The starting design is a 122-residue nanobody modelled against a resolvase/invertase-type recombinase catalytic domain-containing protein from Paenibacillus. All structures and effects on binding described here come from computer prediction, not measurement.

Target sequence: MIMGIRIKASGDFIDLLALNMVGGQVTEGKHPRFAFRSDIQRNRYNEIRKRLKGGESLESIARSDTKA

Starting nanobody: QVQLVESGGGLVQAGGSLRLSCAASGRTSSILAFGWFRQAPGKERDIVAAITAIGGRTYYADSVKGRFTISRDNAKNTVYLQMNSLKPEDTAVYYCNALEINPRNGRVEESWGQGTQVTVSS

In silico complex, binder last:
């Protein structure tokens, strides 16, 4: 298990989609968390979720970003 | 893996209604959420609506709020998109999407259907 950054999980579709796009993980257990390998990956997650909520398309985001 | 099959598309006059269905099969127990996306000619694929697997929380793009309703039938592993007050700008291929957790590595993975055409004539 790699030491990493964990934040409160979300069940919302946009947040899960953003997690998928950066390659983040969901931890096992009774209280799952979103897990990232680095601050860079976590920051990309936050940026992508904001862009999706702002109406930017999947393809536009994929062209400007890459998954970790 | 999950397989998704959309149905219910077709040609309809403006102001009309259609109901799309998305049937999920395969390993469906790890599905976290479903979404409907659409892609109009010459445009990129955009989210339309989504619903969580647990709790039934919904999301709608501003352009469809009040006109479209997403719903689920858990017993059938089927998600529906009720589209009312259709406009020509709703013309697109509509895709079903599912987000699921991969139990091997904890990553969120996505599955896509093949799409169903919706054409709204004036």
């Amino acid at each position: 298990m790699i030491m990493g950054i964990r934040i409160k999980a979300s069940g919302d579709f946009i947040d899960l989609l953003a997690l998928n796009m950066v390659g983040g993980q969901v931890t096992e257990g009774k209280h799952p968390r979103f897990a990232f390998r680095s601050d860079i990956q976590r920051n990309r997650y936050n940026e992508i979720r904001k862009r999706l909520k702002g109406g930017e398309s999947l393809e536009s985001i994929a062209r400007s970003d890459t998954k970790a | 893996q999950v397989q998704l099959v959309e149905s219910g598309g077709g040609l309809v006059q403006a102001g009309g209604s259609l109901r799309l269905s998305c049937a999920a099969s395969g390993r469906t127990s790890s599905i976290l959420a479903f979404g409907w996306f659409r892609q109009a000619p010459g445009k990129e694929r955009d989210i339309v609506a989504a619903i969580t697997a647990i709790g039934g929380r919904t999301y709608y793009a501003d352009s469809v709020k009040g006109r479209f309703t997403i719903s689920r039938d858990n017993a059938k592993n089927t998600v529906y998109l009720q589209m009312n007050s259709l406009k020509p700008e709703d013309t697109a291929v509509y895709y079903c999407n599912a987000l699921e957790i991969n139990p091997r590595n904890g990553r969120v993975e996505e599955s896509w259907g093949q799409g169903t055409q919706v054409t709204v004539s004036s």

Residues are numbered sequentially along each chain, not by an antibody scheme. The nanobody's Ala33, Phe37, Ile47, Ala50 and Leu99 gather around the target's Phe13, which sits in a helix. Its CDR3 loop runs along the target's Asn20, Gln25 and Val26, while its framework meets the target from Ser57 to Arg63. Each variant is compared with the current lead, the best design so far, initially this one.

## Arginine at position 35

What happens when the nanobody's Gly35, a CDR1 residue that grazes the target's Phe13, changes to Arg?

The variant underperforms in silico and is dropped. It has no reliable predicted pose, so its contacts are unknown. A long, charged side chain probably fits poorly beside the nonpolar phenyl ring.

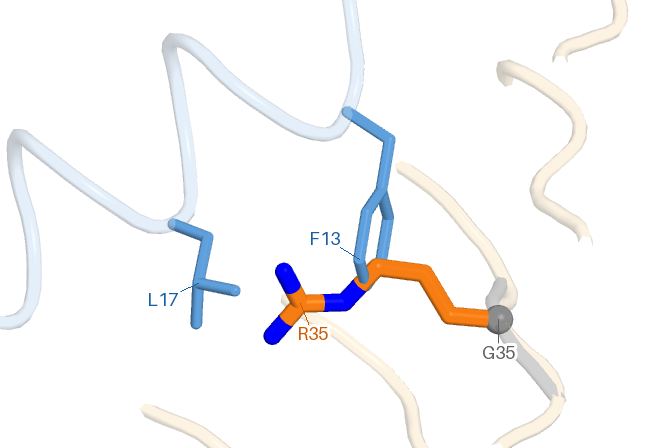
Gly35 to Arg, overlaid on the lead's pose near target Phe13 and Leu17, with the old side chain gray, the new one orange and target residues blue. The close-ups each come from a single predicted structure, whose polar contacts are dashed; some don't hold up in repeat predictions, and the text doesn't count them.

## Serine at position 34

The nanobody's neighboring Phe34 also only brushes the target's Phe13. Does editing Phe34 to Ser matter?

Predicted affinity is essentially unchanged, and the lead stays. Serine keeps the same faint contact, suggesting that this ring contributes little to the interface.

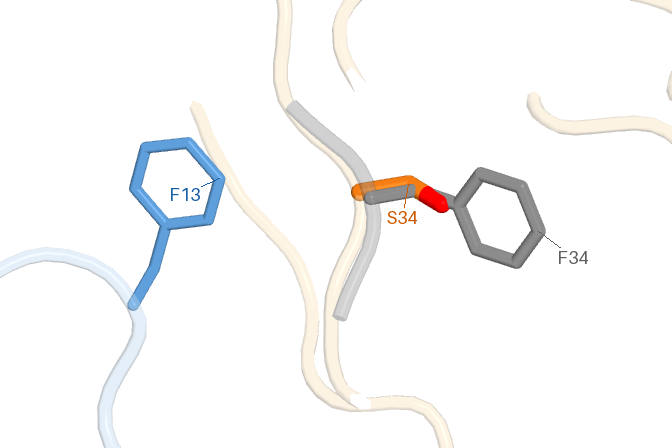
Phe34 to Ser, shown with target Phe13.

## Glutamine at position 108

In CDR3, Val108 rests against the target's Asn20 and makes a backbone hydrogen bond to it. How does Val108 to Gln fare?

The edit is predicted to destabilize the complex and is discarded. No dependable pose emerges. Glutamine can form hydrogen bonds, but it is longer and more polar than valine, which may suit this spot less well.

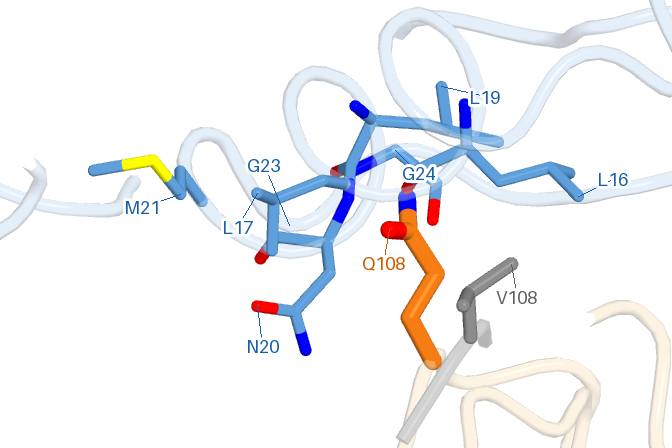
Val108 to Gln, overlaid on the lead's pose near target Leu16, Leu17, Asn20 and Gly23.

## Tyrosines at 35 and 105

The nanobody's Gly35 lies at the edge of the target's Phe13, and its Asn105 makes a backbone hydrogen bond to the target's Gln25. What follows from Gly35 to Tyr together with Asn105 to Tyr?

The pair is expected to reduce affinity, so neither edit is kept. The pose is uncertain. Crowding at position 35 would agree with the arginine result, but either tyrosine could be responsible.

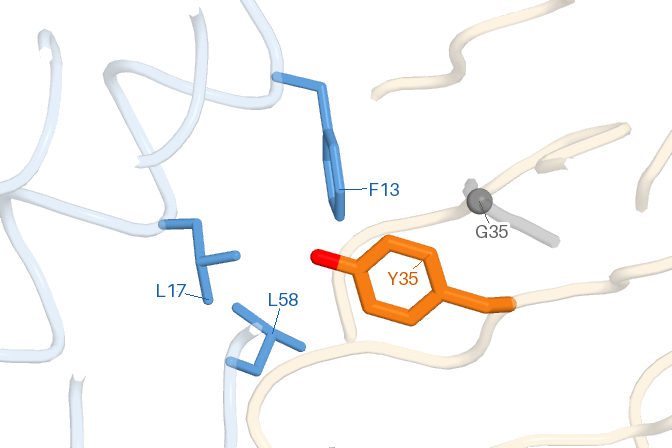
Gly35 to Tyr, shown with target Phe13, Leu17 and Leu58.

## Tyrosine at position 57

Arg57, in CDR2, forms a salt bridge with the target's Asp12. What does Arg57 to Tyr do?

This variant underperforms the current lead in silico and is set aside, with no trustworthy pose. Tyrosine removes a positive charge and adds a rigid ring, and this result cannot tell those effects apart.

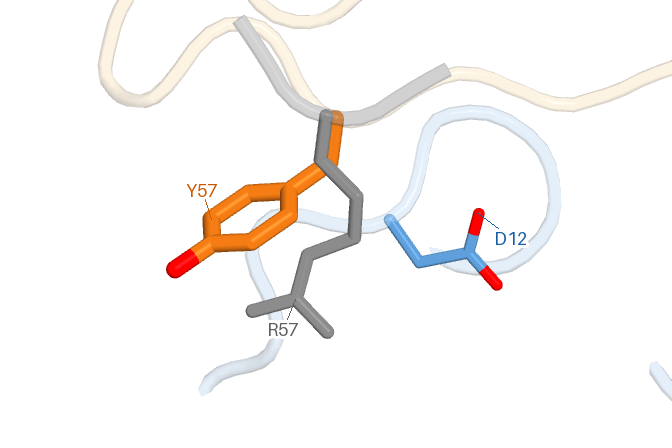
Arg57 to Tyr, shown with target Asp12.

## Acidic residues at 57 and 109

What if the nanobody's Arg57 to Glu, reversing the charge facing the target's Asp12, comes with Glu109 to Asp, a CDR3 position that skims the target's Asn20?

The variant performs on a par with the lead in silico and is not adopted. Glu57 finds no lasting target contact, and Asp109 still skims Asn20. Unless the edits offset each other, the salt bridge is dispensable, so its loss alone is unlikely to explain the tyrosine result.

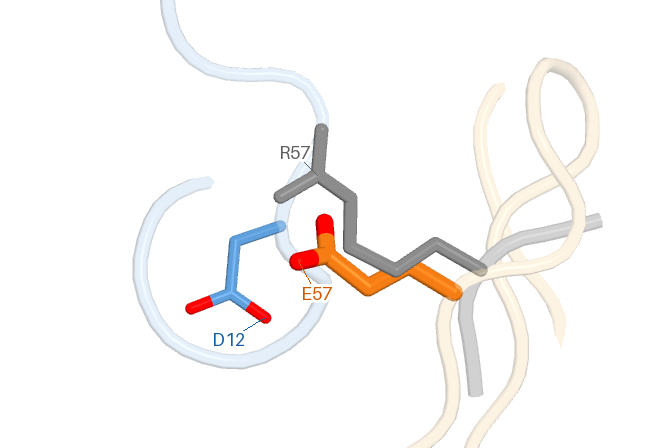
Arg57 to Glu, shown with target Asp12.

## Arginine at position 106

Gly106, in CDR3, shares a backbone-to-backbone hydrogen bond with the target's Val26. How does the complex respond to Gly106 to Arg?

The edit is predicted to stabilize it greatly, and this variant becomes the current lead. Arg106 keeps that bond, lies against the target's Ile2, Gln25 and Glu28, and hydrogen-bonds to the backbone of its Val26 and Thr27. A long side chain tipped with hydrogen-bond donors seems well suited to a target loop with accessible backbone.

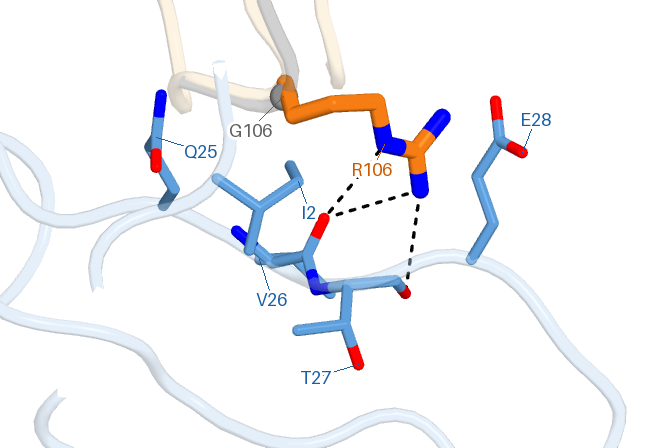
Gly106 to Arg, shown with target Ile2, Gln25, Val26, Thr27 and Glu28.

## Serine at position 52

Thr52, in CDR2, makes glancing contact with the target's Gly11 and Asp12. Does removing a methyl group, Thr52 to Ser, make a difference?

The variant outperforms the lead in silico and replaces it, carrying Arg106 and Ser52 forward. Serine only grazes the target's Gly11, so the contacts do not explain the gain.

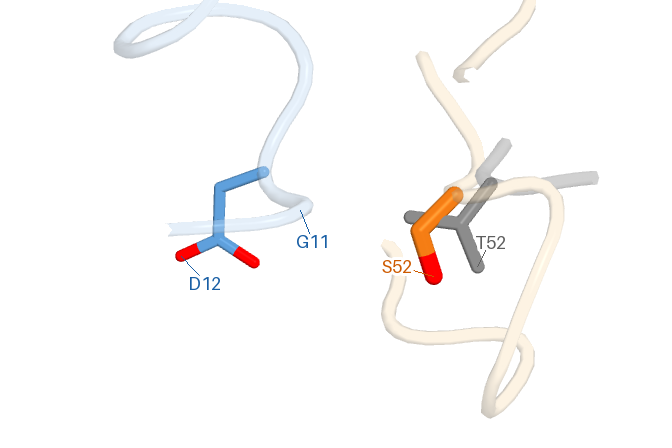
Thr52 to Ser, shown with target Gly11 and Asp12.

## Glycine at position 106

The nanobody's Arg106 now lies against the target's Gln25 and Glu28 and bonds to the backbone of its Val26 and Thr27. With Ser52 present, what does Arg106 to Gly do?

The reversal is expected to reduce affinity, and arginine stays. Of this position's contacts, only the backbone-to-backbone bond with Val26 survives. The nanobody's Arg107 moves against the target's Gln25, apparently without making up the loss, which supports a direct role for the side chain at 106.

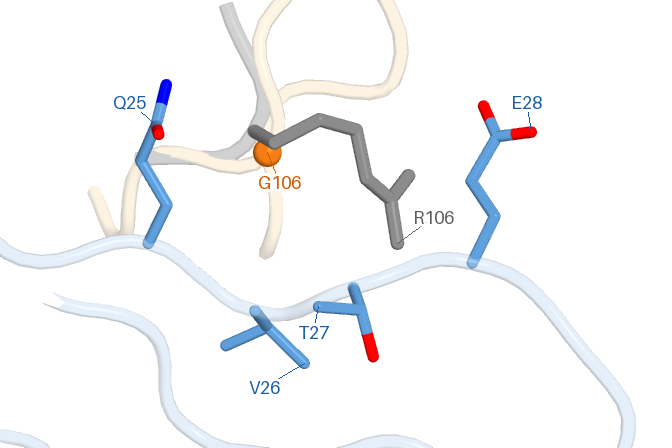
Arg106 to Gly, shown with target Gln25, Val26, Thr27 and Glu28.

## Aspartate at position 59

Tyr59, in CDR2, leans on the target's Ile14. Where does Tyr59 to Asp leave the design?

Predicted stability is about the same, and Tyr59 is retained. Aspartate has no steady contact with the target, so packing against Ile14 appears to be optional.

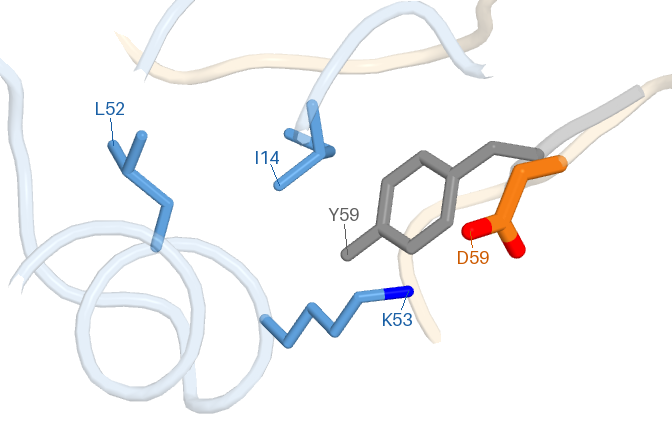
Tyr59 to Asp, shown with target Ile14, Leu52 and Lys53.

## Edits at 33 and 59

The nanobody's Ala33, in CDR1, sits against the target's Phe13, and its Tyr59 against the target's Ile14. What comes of Ala33 to Leu combined with Tyr59 to Trp?

Together they are predicted to destabilize the complex severely, and both are dropped. No credible pose remains. Both edits add bulk, so crowding is plausible, though this variant cannot say where.

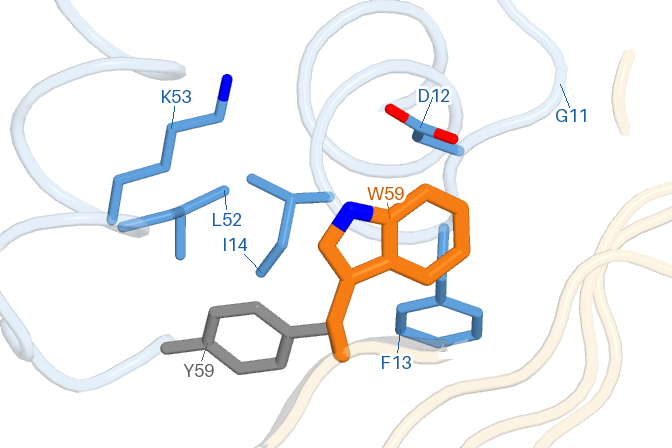
Tyr59 to Trp, overlaid on the lead's pose near target Asp12, Phe13, Ile14 and Lys53.

## Glutamine at position 107

Arg107, in CDR3, touches the target's Gly23 and hydrogen-bonds to its backbone, while lying near the like-charged target Arg37. What is the effect of Arg107 to Gln?

Expected affinity holds level, and the lead is unchanged. Glutamine keeps both interactions with Gly23 and removes the close pairing of positive charges, which suggests that any repulsion costs little.

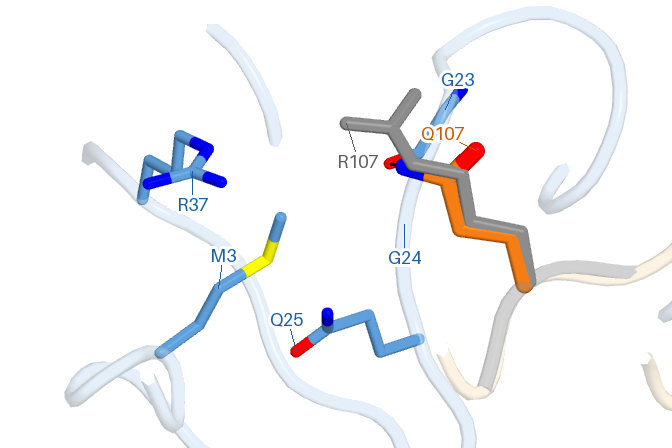
Arg107 to Gln, shown with target Met3, Gly23, Gly24, Gln25 and Arg37.

## Tryptophan at position 108

The nanobody's Val108 still touches the target's Asn20 and bonds to it through the backbone. How does Val108 to Trp compare?

It underperforms by a wide margin in silico and is discarded, leaving no reliable pose. Since polar glutamine and bulky aromatic tryptophan both do worse than valine, limited room is a likely common cause.

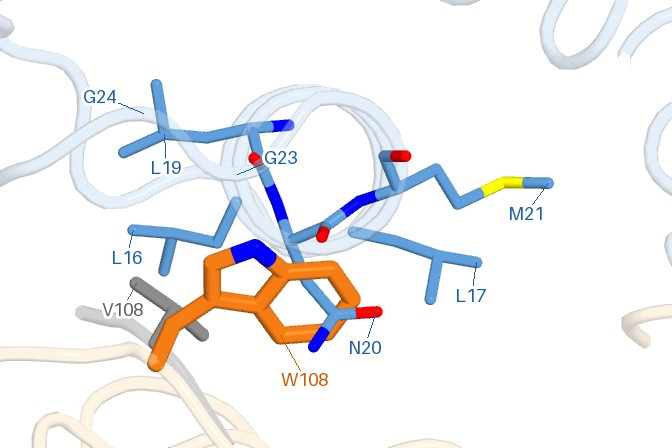
Val108 to Trp, overlaid on the lead's pose near target Leu16, Leu17, Asn20 and Gly23.

## Isoleucine at position 33

The methyl group of the nanobody's Ala33 meets the target's Phe13. What does Ala33 to Ile do on its own?

It is expected to reduce affinity sharply, so alanine stays. The complex has no well-defined pose, probably because the larger side chain takes space that Phe13 needs. That makes Leu33 a plausible, though unproven, cause of the earlier paired result.

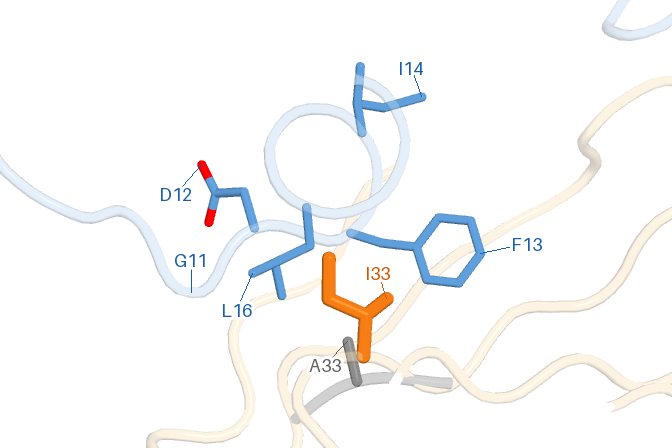
Ala33 to Ile, overlaid on the lead's pose near target Asp12, Phe13, Ile14 and Leu16.

## Glycine at position 32

Leu32, in CDR1, makes a hydrophobic contact with the target's Leu16. What happens with Leu32 to Gly?

The variant matches the lead in silico without replacing it. Glycine only brushes the target's Gly11 and Leu16, but the nanobody's Val108 now packs against the target's Leu16 and Leu19, which may compensate.

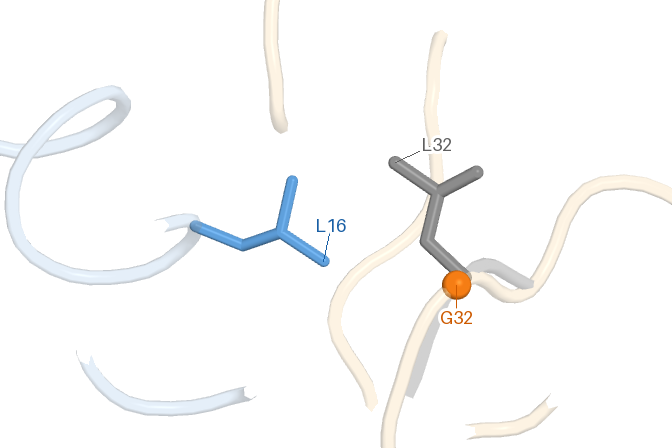
Leu32 to Gly, shown with target Leu16.

## Leucine at position 59

Does Tyr59 to Leu, an aliphatic replacement for the nanobody ring that rests on the target's Ile14, change the picture?

The predicted complex is about as stable as before, and tyrosine remains. Leucine preserves the contact with Ile14. Since aspartate loses it with a similar outcome, this position seems to contribute little.

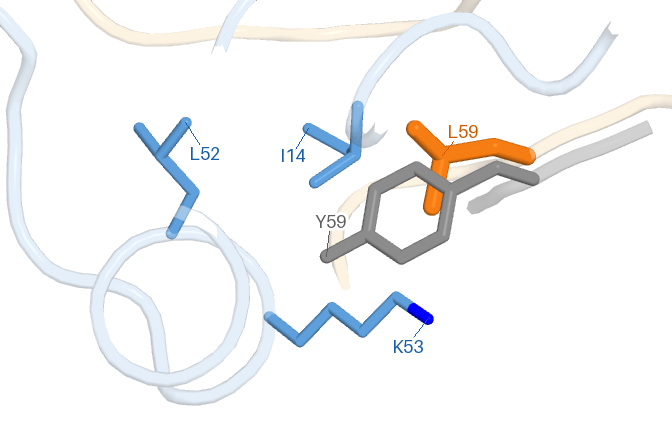
Tyr59 to Leu, shown with target Ile14, Leu52 and Lys53.

## Amides at 55 and 110

Gly55, in CDR2, has no consistent target contact, and Glu110, in CDR3, just reaches the target's Leu17 and Asn20. What do Gly55 to Asn and Glu110 to Gln do together?

They are expected to enhance affinity, and both join Arg106 and Ser52 in the current lead. Asn55 hydrogen-bonds to the target's Asp12, while Gln110 settles against Leu17 and Asn20 and hydrogen-bonds to the latter. The nanobody's Ser52 also gains a bond to the backbone of the target's Gly11, and its Ile54 packs against that glycine. Neutral amides can donate hydrogen bonds, which plausibly helps at both sites, but neither edit can be credited alone.

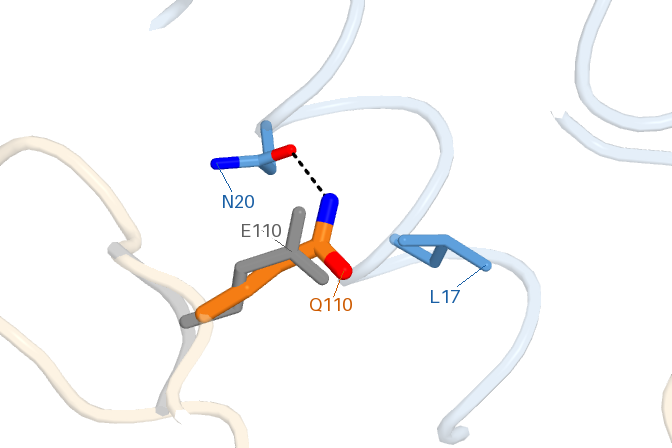
Glu110 to Gln, shown with target Leu17 and Asn20.

## Edits at 34 and 99

The nanobody's Phe34 lightly touches the target's Phe13, while Leu99, in CDR3, nestles against the target's Phe13, Leu16 and Leu17. How do Phe34 to Ile and Leu99 to Ala fare as a pair?

The variant underperforms in silico, and the lead stands. Ile34 still only grazes Phe13, and Ala99 keeps Phe13 and Leu16 but loses Leu17. The nanobody's Asn55 also loses its bond to the target's Asp12, although its Ile47 and Val108 pick up the target's Ile14 and Leu16, respectively. Thinner hydrophobic packing at 99 is a reasonable explanation, but the two edits are not separated.

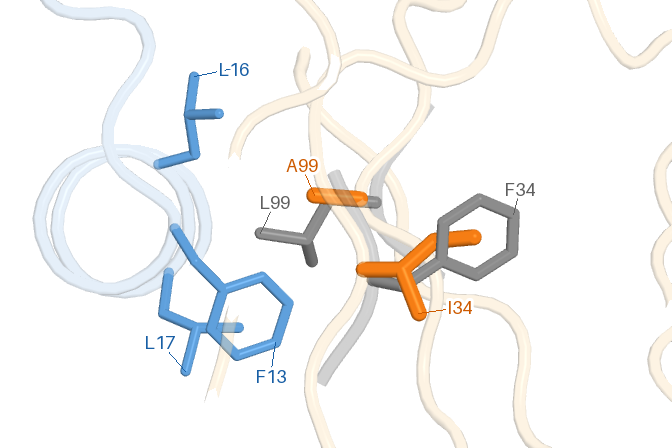
Leu99 to Ala and Phe34 to Ile, shown with target Phe13, Leu16 and Leu17.

## What the predictions favor

The best design combines Thr52 to Ser, Gly55 to Asn, Gly106 to Arg and Glu110 to Gln. It far outperforms the starting nanobody in silico, and its interface is predicted with confidence.

Final nanobody: QVQLVESGGGLVQAGGSLRLSCAASGRTSSILAFGWFRQAPGKERDIVAAISAINGRTYYADSVKGRFTISRDNAKNTVYLQMNSLKPEDTAVYYCNALEINPRNRRVEQSWGQGTQVTVSS

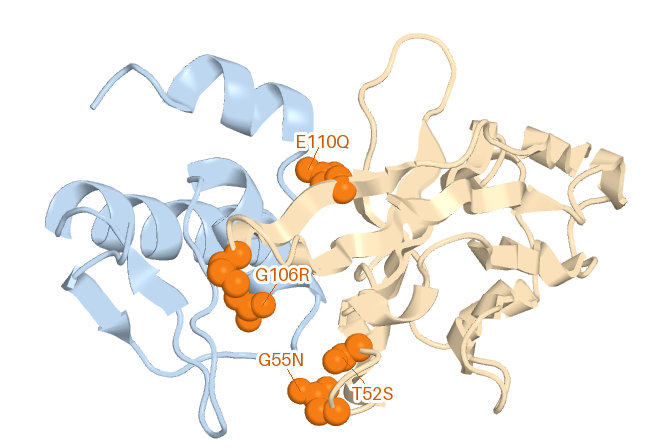
The final complex, with the target pale blue, the nanobody pale orange and side chains that differ from the start as orange spheres.

The predictions favor a close, largely nonpolar fit around the target's Phe13, Leu16 and Leu17. On the nanobody, that means small residues at 33 and 35, and probably leucine at 99. Framework contacts with the target from Ser57 to Arg63 persist, but no variant tests them.

Around that core, the target appears to reward hydrogen bonding. The clearest gain is from arginine at nanobody position 106, reaching the target loop from Gln25 to Glu28. Serine is favored at 52, near the target's Gly11, and Asn55 and Gln110 are favored as a pair, facing the target's Asp12 and Asn20. A compact valine suits position 108, while positions 32, 34, 59 and 107 tolerate the single edits tried.

The predictions argue against tyrosine at nanobody position 57, against arginine at 35 and, most strongly, against added bulk at 33 or 108, where the target seems to leave little room.